A binder at this site has to satisfy charged, polar and greasy groups that lie side by side. The target, a bacterial DUF503 domain-containing protein, presents β-strands and a neighboring helix where acidic and basic side chains mingle with hydrophobic ones. Covering a hydrophobic group is usually favorable, but covering a polar group strips away water whose hydrogen bonds need replacing.

All structures and binding effects here are model predictions, and experiments might show otherwise.

The target sequence is: MVIGALRIELYIDGNRSLKGKRQMLRSVIQRVKSRFGNVSISEVDSQDLWQRATIGVSFVSNDAPYVNSVLDQVSGFIESMGIVQIVSRDLEIIHF

The starting antibody Fv, with each chain numbered sequentially, is: VH: QVQLVQSGAEVKKPGASVKVSCKAFGYTFTSYRIHWVRQAPGQGLEWVGWINPNSGRTNYAQKFQGRVTMTRDTSISTAYMELSRLRSDDTAVYYCARKDRRRNIIDIWGQGTMVTVSS VL: DIQMTQSPSSVSASVGDRVTIACRASESIGLARNWYQQRPGKAPQLLIYALNFLQSGVPSRFSGSGSGTDFTLTINSLQPEDFATYYCQQSYSRRWTFGGGTKLEIK

Co-folded model of the target and the binder:
């Protein structure tokens, strides 16, 4: 069993409020869930920052290259939305 | 106050192994990944890999897979990098380095350990 | 692995000059684009992270910029302490890579 654990730090340019951040982040999370049916995604840190968000993404499979590929695609999809920027990305592959 | 202190210079023959140590001071050792980066004389920086001191989990650059082993001893706040089947082009300064918790960057470097591989 | 192509490999410049160092990633790396400075005989030090954020204590004459897979380090009004080797680096992938370095020498 292979688990991918991905931590992404986002920068939200031009955001002026926690309410605006939450709306934008909710949109990001929902669109990722819609596109990638088998990933888990949530905000995991930085809840009190206006222009920063920290999200965690996980995916489980039996093939490490495949897990890595799916989580790379999640990252690419987030970037393609054009509403947030990835300022830090950290992926760990865990074998059980 | 925060620092990483590495073991001293080593001279090895081709085919041998070397084990470099990196002792952490002034912070919680198990809370930060330790990266290893090397630099051959007159050359650029080359990433070797990292160890998570809490779990013992590692991630190695493809070039070093099968020749490098990273370990740690949490009781003495020390990380180790062992490189086997040494060849002359492994001659380099080997740095240990602490990854920042939030930013995926190096915030603290050790002083470096010169490893010389010669006949 | 993601290749980081850095240019030029060396540059000769005078105090007060503006110097620009280029880096290109072989694929998309978001803003996970960092610069390290290494003075002779010393360990590298973080200079810029996330494309254009200055590390604490770094003078404002240093700046980063970029678009697509290309990004640059610019030093405005070069100072004597800036003669060093500069490395770009990506931290987007599980496997980090550095550029080949740019040695900045006094003319």
């Amino acid at each position: 069993m292979v688990i991918g654990a991905l931590r992404i730090e986002l920068y939200i340019d031009g955001n002026r409020s926690l309410k605006g951040k939450r709306q934008m982040l909710r949109s990001v999370i929902q669109r990722v869930k819609s596109r990638f049916g088998n990933v888990s995604i949530s905000e995991v840190d930085s809840q009190d920052l206006w222009q920063r968000a920290t999200i965690g993404v996980s995916f489980v499979s039996n093939d490490a290259p495949y897990v890595n590929s799916v989580l790379d695609q999640v990252s690419g999809f987030i970037e393609s939305m054009g509403i947030v920027q990835i300022v830090s990305r950290d992926l760990e592959i865990i074998h059980f | 106050q925060v620092q990483l202190v590495q073991s001293g210079a080593e001279v090895k023959k081709p085919g041998a192994s070397v084990k470099v140590s990196c002792k952490a001071f002034g912070y919680t050792f198990t809370s930060y990944r330790i990266h290893w980066v090397r630099q051959a004389p007159g050359q650029g920086l080359e990433w070797v890999g990292w160890i998570n001191p809490n779990s013992g989990r590692t991630n190695y650059a493809q070039k070093f897979q099968g020749r490098v082993t990273m370990t740690r001893d949490t009781s003495i706040s020390t990380a180790y990098m062992e490189l086997s089947r040494l060849r002359s082009d492994d001659t380099a300064v080997y740095y240990c380095a602490r990854k920042d918790r939030r930013r995926n960057i190096i915030d603290i470097w050790g002083q470096g350990t010169m490893v010389t591989v010669s006949s | 692995d993601i290749q980081m192509t850095q240019s030029p490999s060396s540059v000769s410049a005078s105090v007060g000059d503006r110097v620009t160092i280029a880096c290109r990633a072989s694929e998309s790396i978001g803003l996970a684009r960092n610069w390290y400075q290494q003075r002779p005989g010393k360990a590298p030090q973080l200079l810029i992270y996330a494309l254009n954020f200055l590390q604490s204590g770094v003078p404002s004459r240093f700046s980063g910029s970029g678009s697509g897979t290309d990004f640059t380090l610019t030093i405005n009004s070069l100072q004597p302490e800036d003669f060093a080797t500069y490395y770009c680096q990506q931290s987007y992938s599980r496997r980090w890579t550095f550029g080949g370095g740019t040695k900045l020498e006094i003319k």

Each step is compared with the reference, the best design up to that point.

What happens with light-chain L31M in CDR-L1 and N52K in CDR-L2? The pair is predicted to stabilize the complex, and this design becomes the reference. Methionine keeps leucine's packing against target Q85 and V87 and its backbone hydrogen bond with I86, and also reaches target Y11. Light-chain K52 grazes that same ring, where asparagine had no lasting contact. Better coverage of Y11 may outweigh a lost backbone hydrogen bond between heavy-chain N104 and target S88, though neither mutation is tested alone.

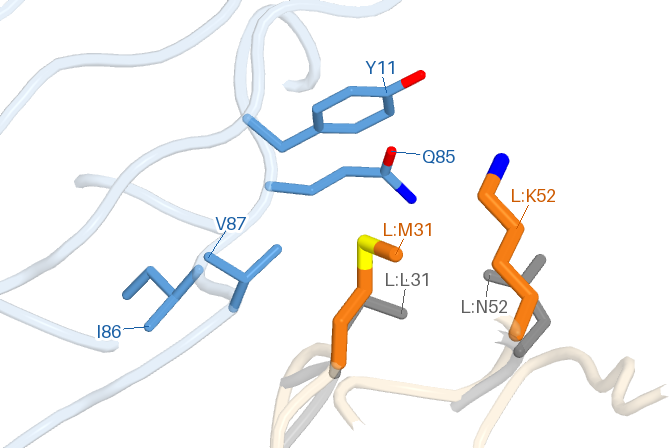
Light-chain L31M and N52K are shown near target Y11, Q85, I86 and V87, with old side chains gray, new ones orange and target residues blue. Only one of the repeated predictions is pictured each time, with dashes for its possible hydrogen bonds; a bond that most other predictions lack is treated as absent in the text.

How does light-chain Y92Q in CDR-L3 fare? By the score, it is far inferior to the reference. Tyrosine hydrogen-bonds to target E79 and lies against E79, I86 and R89, whereas glutamine retains only the R89 contacts. Light-chain G30 and M31 also lose backbone hydrogen bonds, and gains elsewhere do not compensate. The broad aromatic ring probably helps seat the neighboring loop.

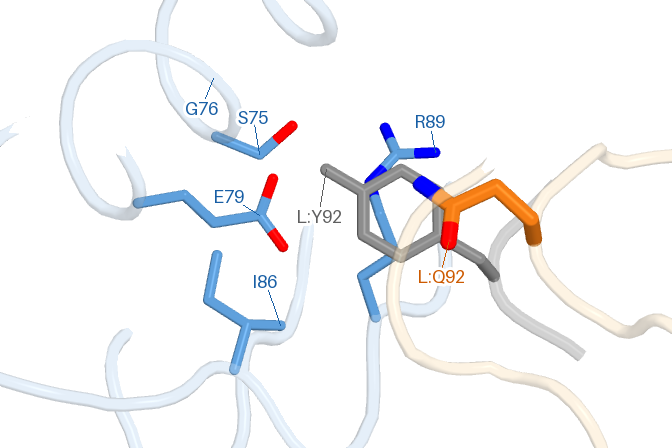
Light-chain Y92Q is shown with target E79, I86 and R89.

What follows from heavy-chain N104D in CDR-H3 with light-chain F53Y in CDR-L2? A large destabilization is predicted. In the reference, the asparagine hydrogen-bonds to the backbone of target R89 and the phenylalanine rests on target Y11. The variant cannot be placed reliably, so its contacts are unknown. Aspartate lacks the amide's hydrogen-bond donor and would bring negative charge near target D90, but the added tyrosine hydroxyl could also contribute.

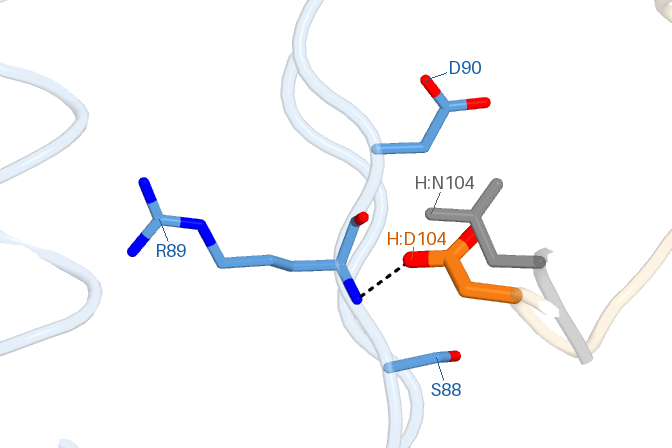
Heavy-chain N104D is shown beside target S88, R89 and D90.

What do heavy-chain S55R in CDR-H2 and light-chain G30N in CDR-L1 do? They give a design that is inferior by the score. Arginine loses serine's faint contact with target E92 and finds no steady partner. Asparagine only brushes target E79 and I86, giving up glycine's backbone hydrogen bond to E79. Light-chain Y92 loses its bond to E79 too, and heavy-chain R57 stops packing against E92. The larger side chains appear to disturb their neighbors while adding little.

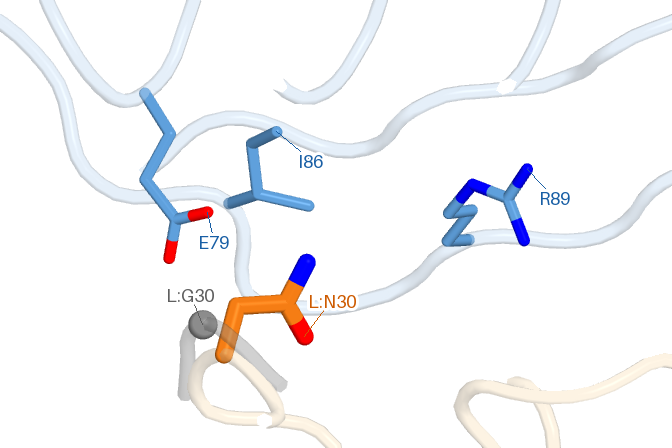
Light-chain G30N is shown near target E79, I86 and R89.

What if heavy-chain R57L and K99Q are combined with light-chain G30E and Y92V? The set is predicted to destabilize the complex greatly, and no dependable binding geometry emerges. The heavy-chain mutations remove the charges behind salt bridges from R57, in CDR-H2, to target E92 and from K99, in CDR-H3, to target D90. On the light chain, glutamate would sit near acidic target E79, and valine lacks tyrosine's reach. Any of these could be costly.

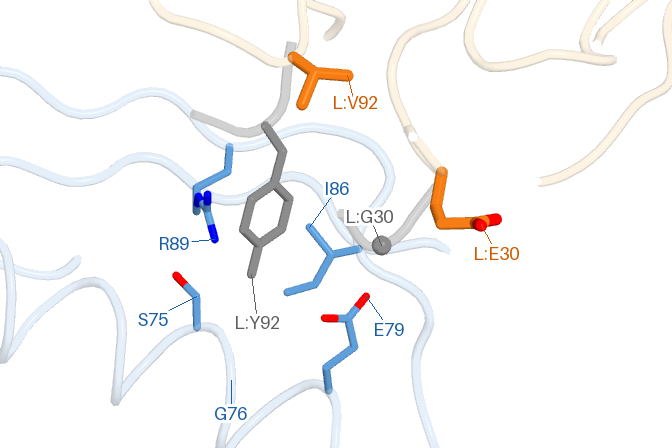
Light-chain Y92V and G30E are shown with target E79, I86 and R89.

What is the effect of light-chain A32V in CDR-L1? It is superior by the score and is carried into the reference. Alanine scarcely reaches target I86 and V87, while valine packs against both and against S88. Because this mutation comes alone, the gain belongs to it, most likely because the added methyl groups fill space beside the strand.

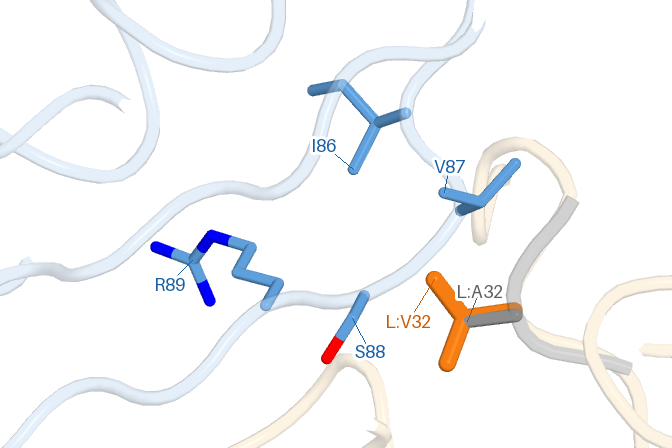
Light-chain A32V is shown along target I86, V87, S88 and R89.

How do heavy-chain R57N and K99H perform with light-chain M31E and F53E? The result is far inferior by the score, and its placement on the target is uncertain. Asparagine and a mostly neutral histidine are poor substitutes for the cations that pair with target E92 and D90. The glutamates put charge where nonpolar side chains covered target Q85, V87 and Y11. Both charge pairing and packing plausibly suffer.

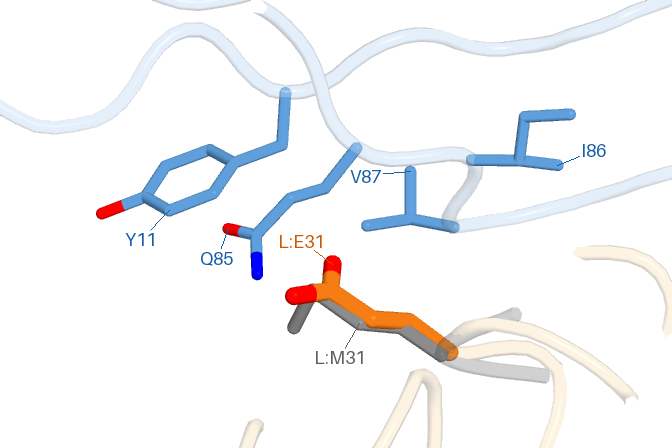
Light-chain M31E, with the variant laid onto the reference pose, is shown near target Y11, Q85, I86 and V87.

What comes of heavy-chain R102Y together with light-chain Y49R, Y92N and R94T? The complex is predicted to be much less stable. In CDR-H3, R102 forms a salt bridge with target D45 and hydrogen bonds with S46 and S88, despite lying near positive R7. Tyrosine trades these for contacts with R7. In CDR-L3, N92 loses the packing against target I86 and R89, and T94 keeps target L91 but loses I93. Light-chain framework R49 and heavy-chain R103 gain salt bridges to target E9, yet both approach target R52, whose like charge may offset the benefit.

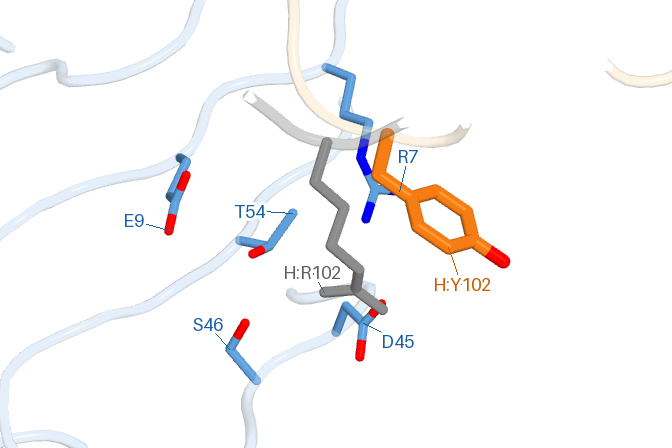
Heavy-chain R102Y is shown among target R7, E9, D45 and S46.

Where do light-chain V32L and, in CDR-L3, S93D leave the design? The score rates it inferior to the reference. Leucine extends valine's contacts to target R89, but neighboring light-chain M31 loses its backbone hydrogen bond with target I86. Aspartate makes no steady contact where serine grazed R89. The bigger leucine may push its loop off the strand, although the aspartate's share is unknown.

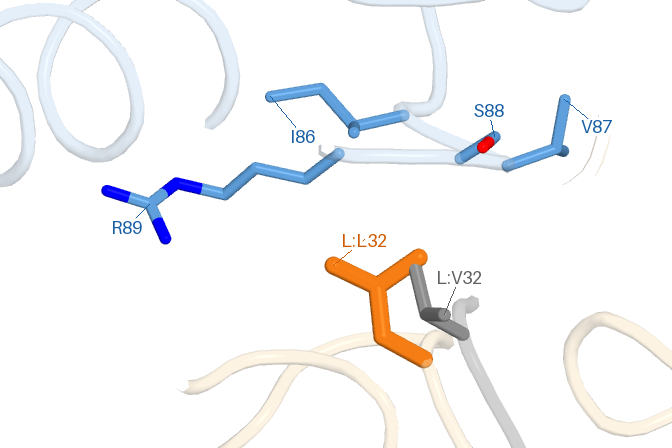
Light-chain V32L is shown beside target I86, V87, S88 and R89.

What happens when heavy-chain R57Y and R102N join light-chain G30R and Y49F? They are predicted to destabilize the complex strongly. Heavy-chain Y57 keeps target I94 and bonds to the backbone of H95, but loses the salt bridge to E92. Heavy-chain N102 hydrogen-bonds to target R7 and still touches D45, without the charge pairing. Light-chain R30 now lies against target E79, and light-chain F49 against target R52, V87 and S88. The added packing seems unable to repay the lost salt bridges.

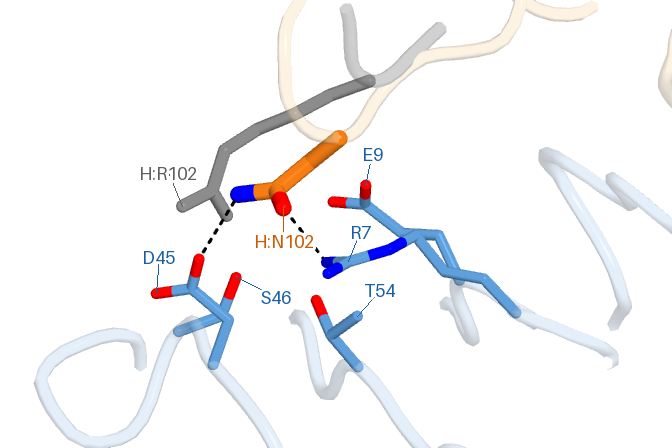
Heavy-chain R102N is shown with target R7, E9, D45 and S46.

How does the design respond to light-chain F53M and S91W? It becomes far inferior by the score, with no trustworthy pose to inspect. Methionine removes the ring that rests on target Y11. In CDR-L3, tryptophan replaces a small serine that only skims target R89, so crowding is a possible cause, though no contacts are available to confirm it.

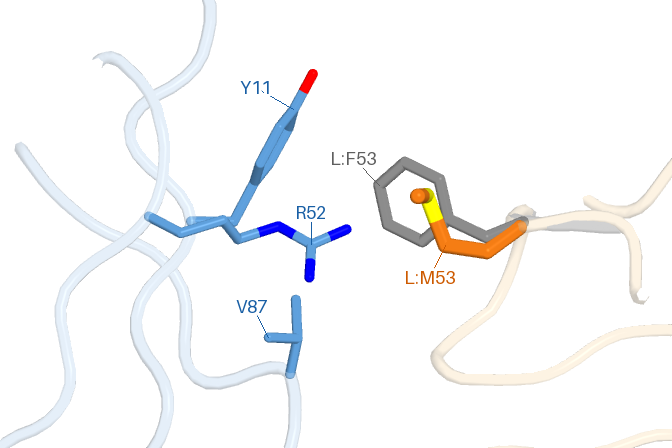
Light-chain F53M, with the variant laid onto the reference pose, is shown near target Y11, R52 and V87.

What does heavy-chain N104L do on its own? It is predicted to destabilize the complex. Leucine packs against target R89 and D90 but cannot make asparagine's hydrogen bond to the R89 backbone. Heavy-chain K99 also loses its salt bridge to D90, and heavy-chain R102 its bonds to target S46 and S88. The amide seems to organize a polar network that a hydrocarbon of similar size cannot support.

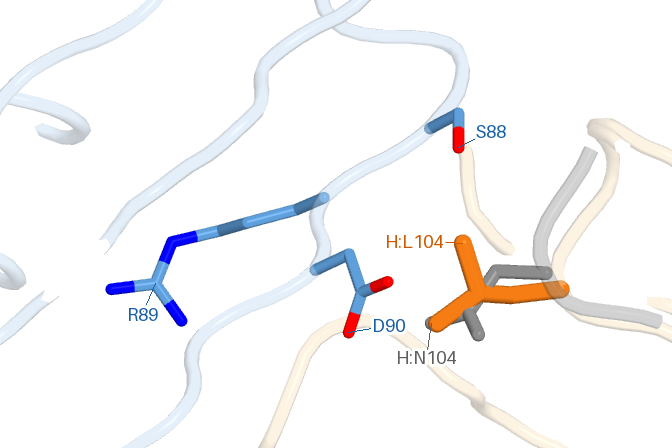
Heavy-chain N104L is shown next to target S88, R89 and D90.

What results from heavy-chain R102K and R103F with light-chain G30S and R95S? This combination is superior by the score and becomes the reference. Heavy-chain K102 keeps the bond to target S46 and packs against E9, losing the D45 salt bridge but also the close approach to R7. Heavy-chain F103 covers target E9, V87 and S88 in place of arginine's backbone bond to S88, while heavy-chain N104 gains such a bond. Light-chain S30 hydrogen-bonds to target E79 and the I86 backbone, both residues that glycine only skimmed. Light-chain position 95 has no steady contact either way. The new packing and hydrogen bonds are plausible contributors, but their shares cannot be separated.

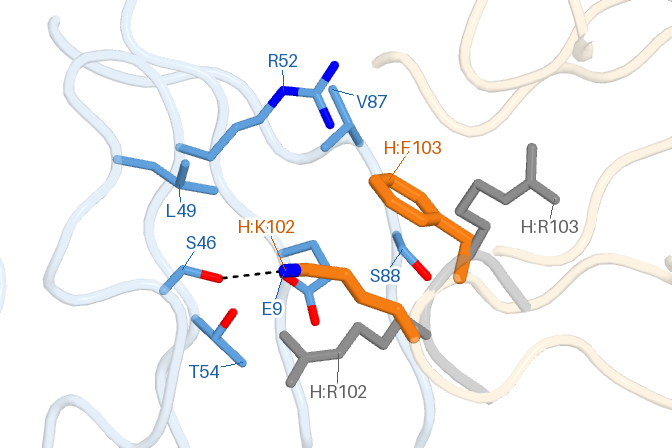
Heavy-chain R102K and R103F are shown with target E9, S46, R52, V87 and S88.

What about heavy-chain K99N and K102R with light-chain V32T and K52L? The prediction is a less stable complex. Heavy-chain N99 loses the salt bridge to target D90, although heavy-chain R101 picks one up. Heavy-chain R102 leaves target E9 and S46 and sits near positive R52. Light-chain T32, similar to valine in shape but more polar, keeps target S88 and loses I86 and V87, while light-chain L52 drops the faint contact with target Y11. The cost may be spread over several positions.

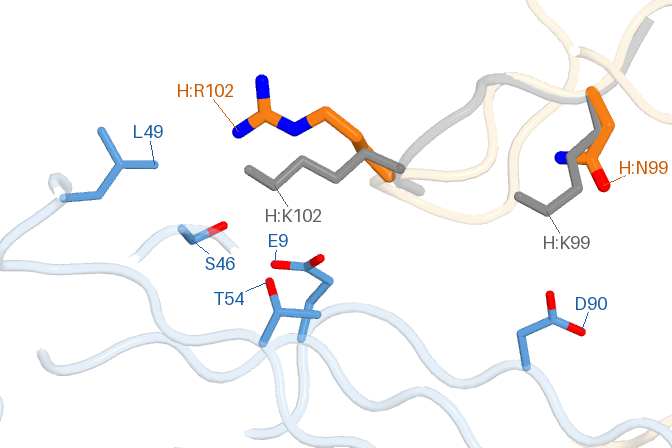
Heavy-chain K102R and K99N are shown with target E9, S46 and D90.

How do light-chain S30F and K52T compare with the reference? They are inferior by the score. Phenylalanine lies against target G76, E79 and I86 but forfeits serine's hydrogen bonds, and threonine loses lysine's light touch on target Y11. This suggests that a well-placed hydroxyl is worth more here than broader coverage.

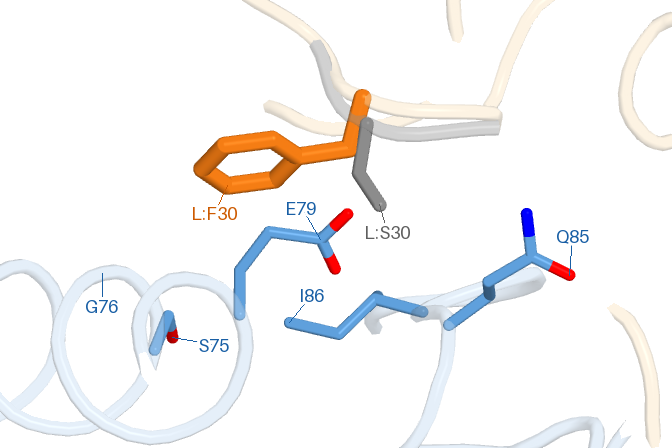
Light-chain S30F is shown near target G76, E79 and I86.

What changes with heavy-chain F103R and light-chain Y49D? The score is essentially unchanged, so the reference stays. Arginine replaces phenylalanine's packing with a salt bridge to target E9 and a hydrogen bond to the V87 backbone, while nearing positive R52. Aspartate has no steady contact where tyrosine grazed R52, and heavy-chain K102 switches from target E9 and S46 to a salt bridge with D45. The gains and losses appear to cancel.

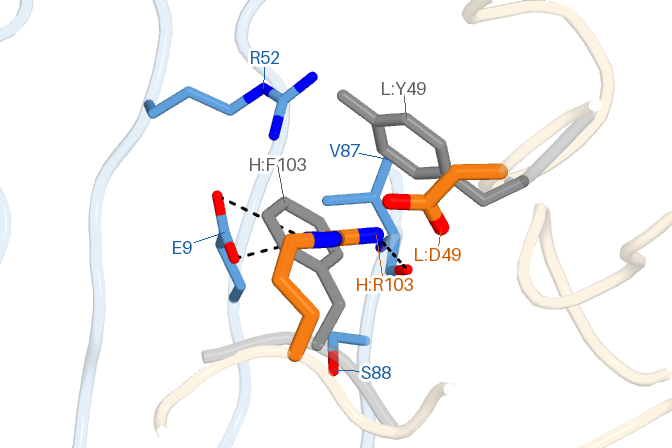
Heavy-chain F103R and light-chain Y49D are shown with target E9, R52, V87 and S88.

What is the outcome of heavy-chain K99R with light-chain S30T? The pair is predicted to destabilize the complex. Arginine preserves the salt bridge to target D90. Threonine keeps the bond to the target I86 backbone but now merely packs against E79. Heavy-chain K102 loses its bond to target S46, and the CDR-H3 contacts with target S88 rearrange. Even conservative mutations may upset hydrogen bonds, which depend on precise geometry.

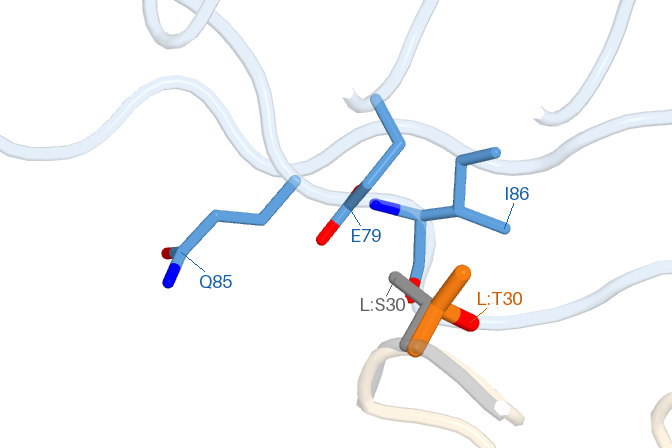
Light-chain S30T is shown beside target E79, Q85 and I86.

The best design overall carries heavy-chain R102K and R103F with light-chain G30S, L31M, A32V, N52K and R95S. It is far superior to the start by the score, and its interface is modelled with confidence.

Its sequence is: VH: QVQLVQSGAEVKKPGASVKVSCKAFGYTFTSYRIHWVRQAPGQGLEWVGWINPNSGRTNYAQKFQGRVTMTRDTSISTAYMELSRLRSDDTAVYYCARKDRKFNIIDIWGQGTMVTVSS VL: DIQMTQSPSSVSASVGDRVTIACRASESISMVRNWYQQRPGKAPQLLIYALKFLQSGVPSRFSGSGSGTDFTLTINSLQPEDFATYYCQQSYSRSWTFGGGTKLEIK

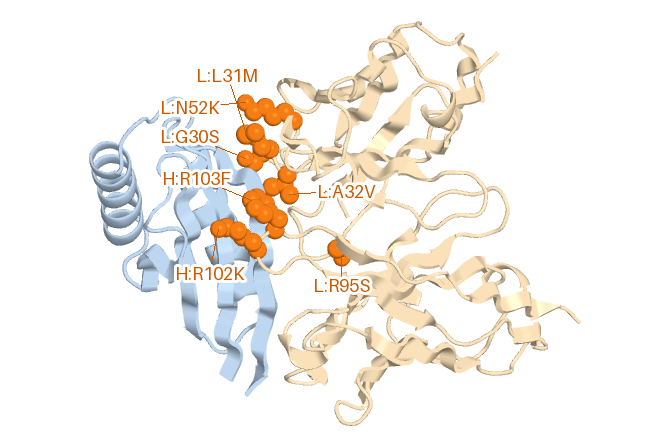
The whole final complex is shown with the target pale blue, the binder pale orange and side chains that differ from the start as orange spheres.

The predictions favor a binder that follows the target strand from Q85 to I94 and matches its changing chemistry. The acidic stretch calls for cations, with heavy-chain R33 and K99 at target D90, and heavy-chain R57, alongside W50, at target E92. The hydrophobic stretch around target I86 and V87 suits moderately sized nonpolar groups such as light-chain M31 and V32. Aromatic rings are favored at light-chain Y92, against target I86 and R89, and less certainly at light-chain F53, against target Y11. The long side chain of light-chain R94 covers target L91 and I93.

Small, neutral hydrogen-bonding groups are preferred where the target backbone is within reach, namely serine at light-chain 30 and asparagine at heavy-chain 104. Heavy-chain 102 appears to suit a cation near target E9, D45 and S46. Heavy-chain 103 looks more tolerant, accepting phenylalanine or, in the company of light-chain Y49D, arginine.

The predictions disfavor removing the cations that face target D90 and E92, placing acids beside target acids or over nonpolar contacts, and adding bulk that costs hydrogen bonds. The evidence is most direct for light-chain V32 and Y92 and heavy-chain N104, where single mutations isolate the effect, while the other preferences are inferred from grouped mutations or modelled contacts.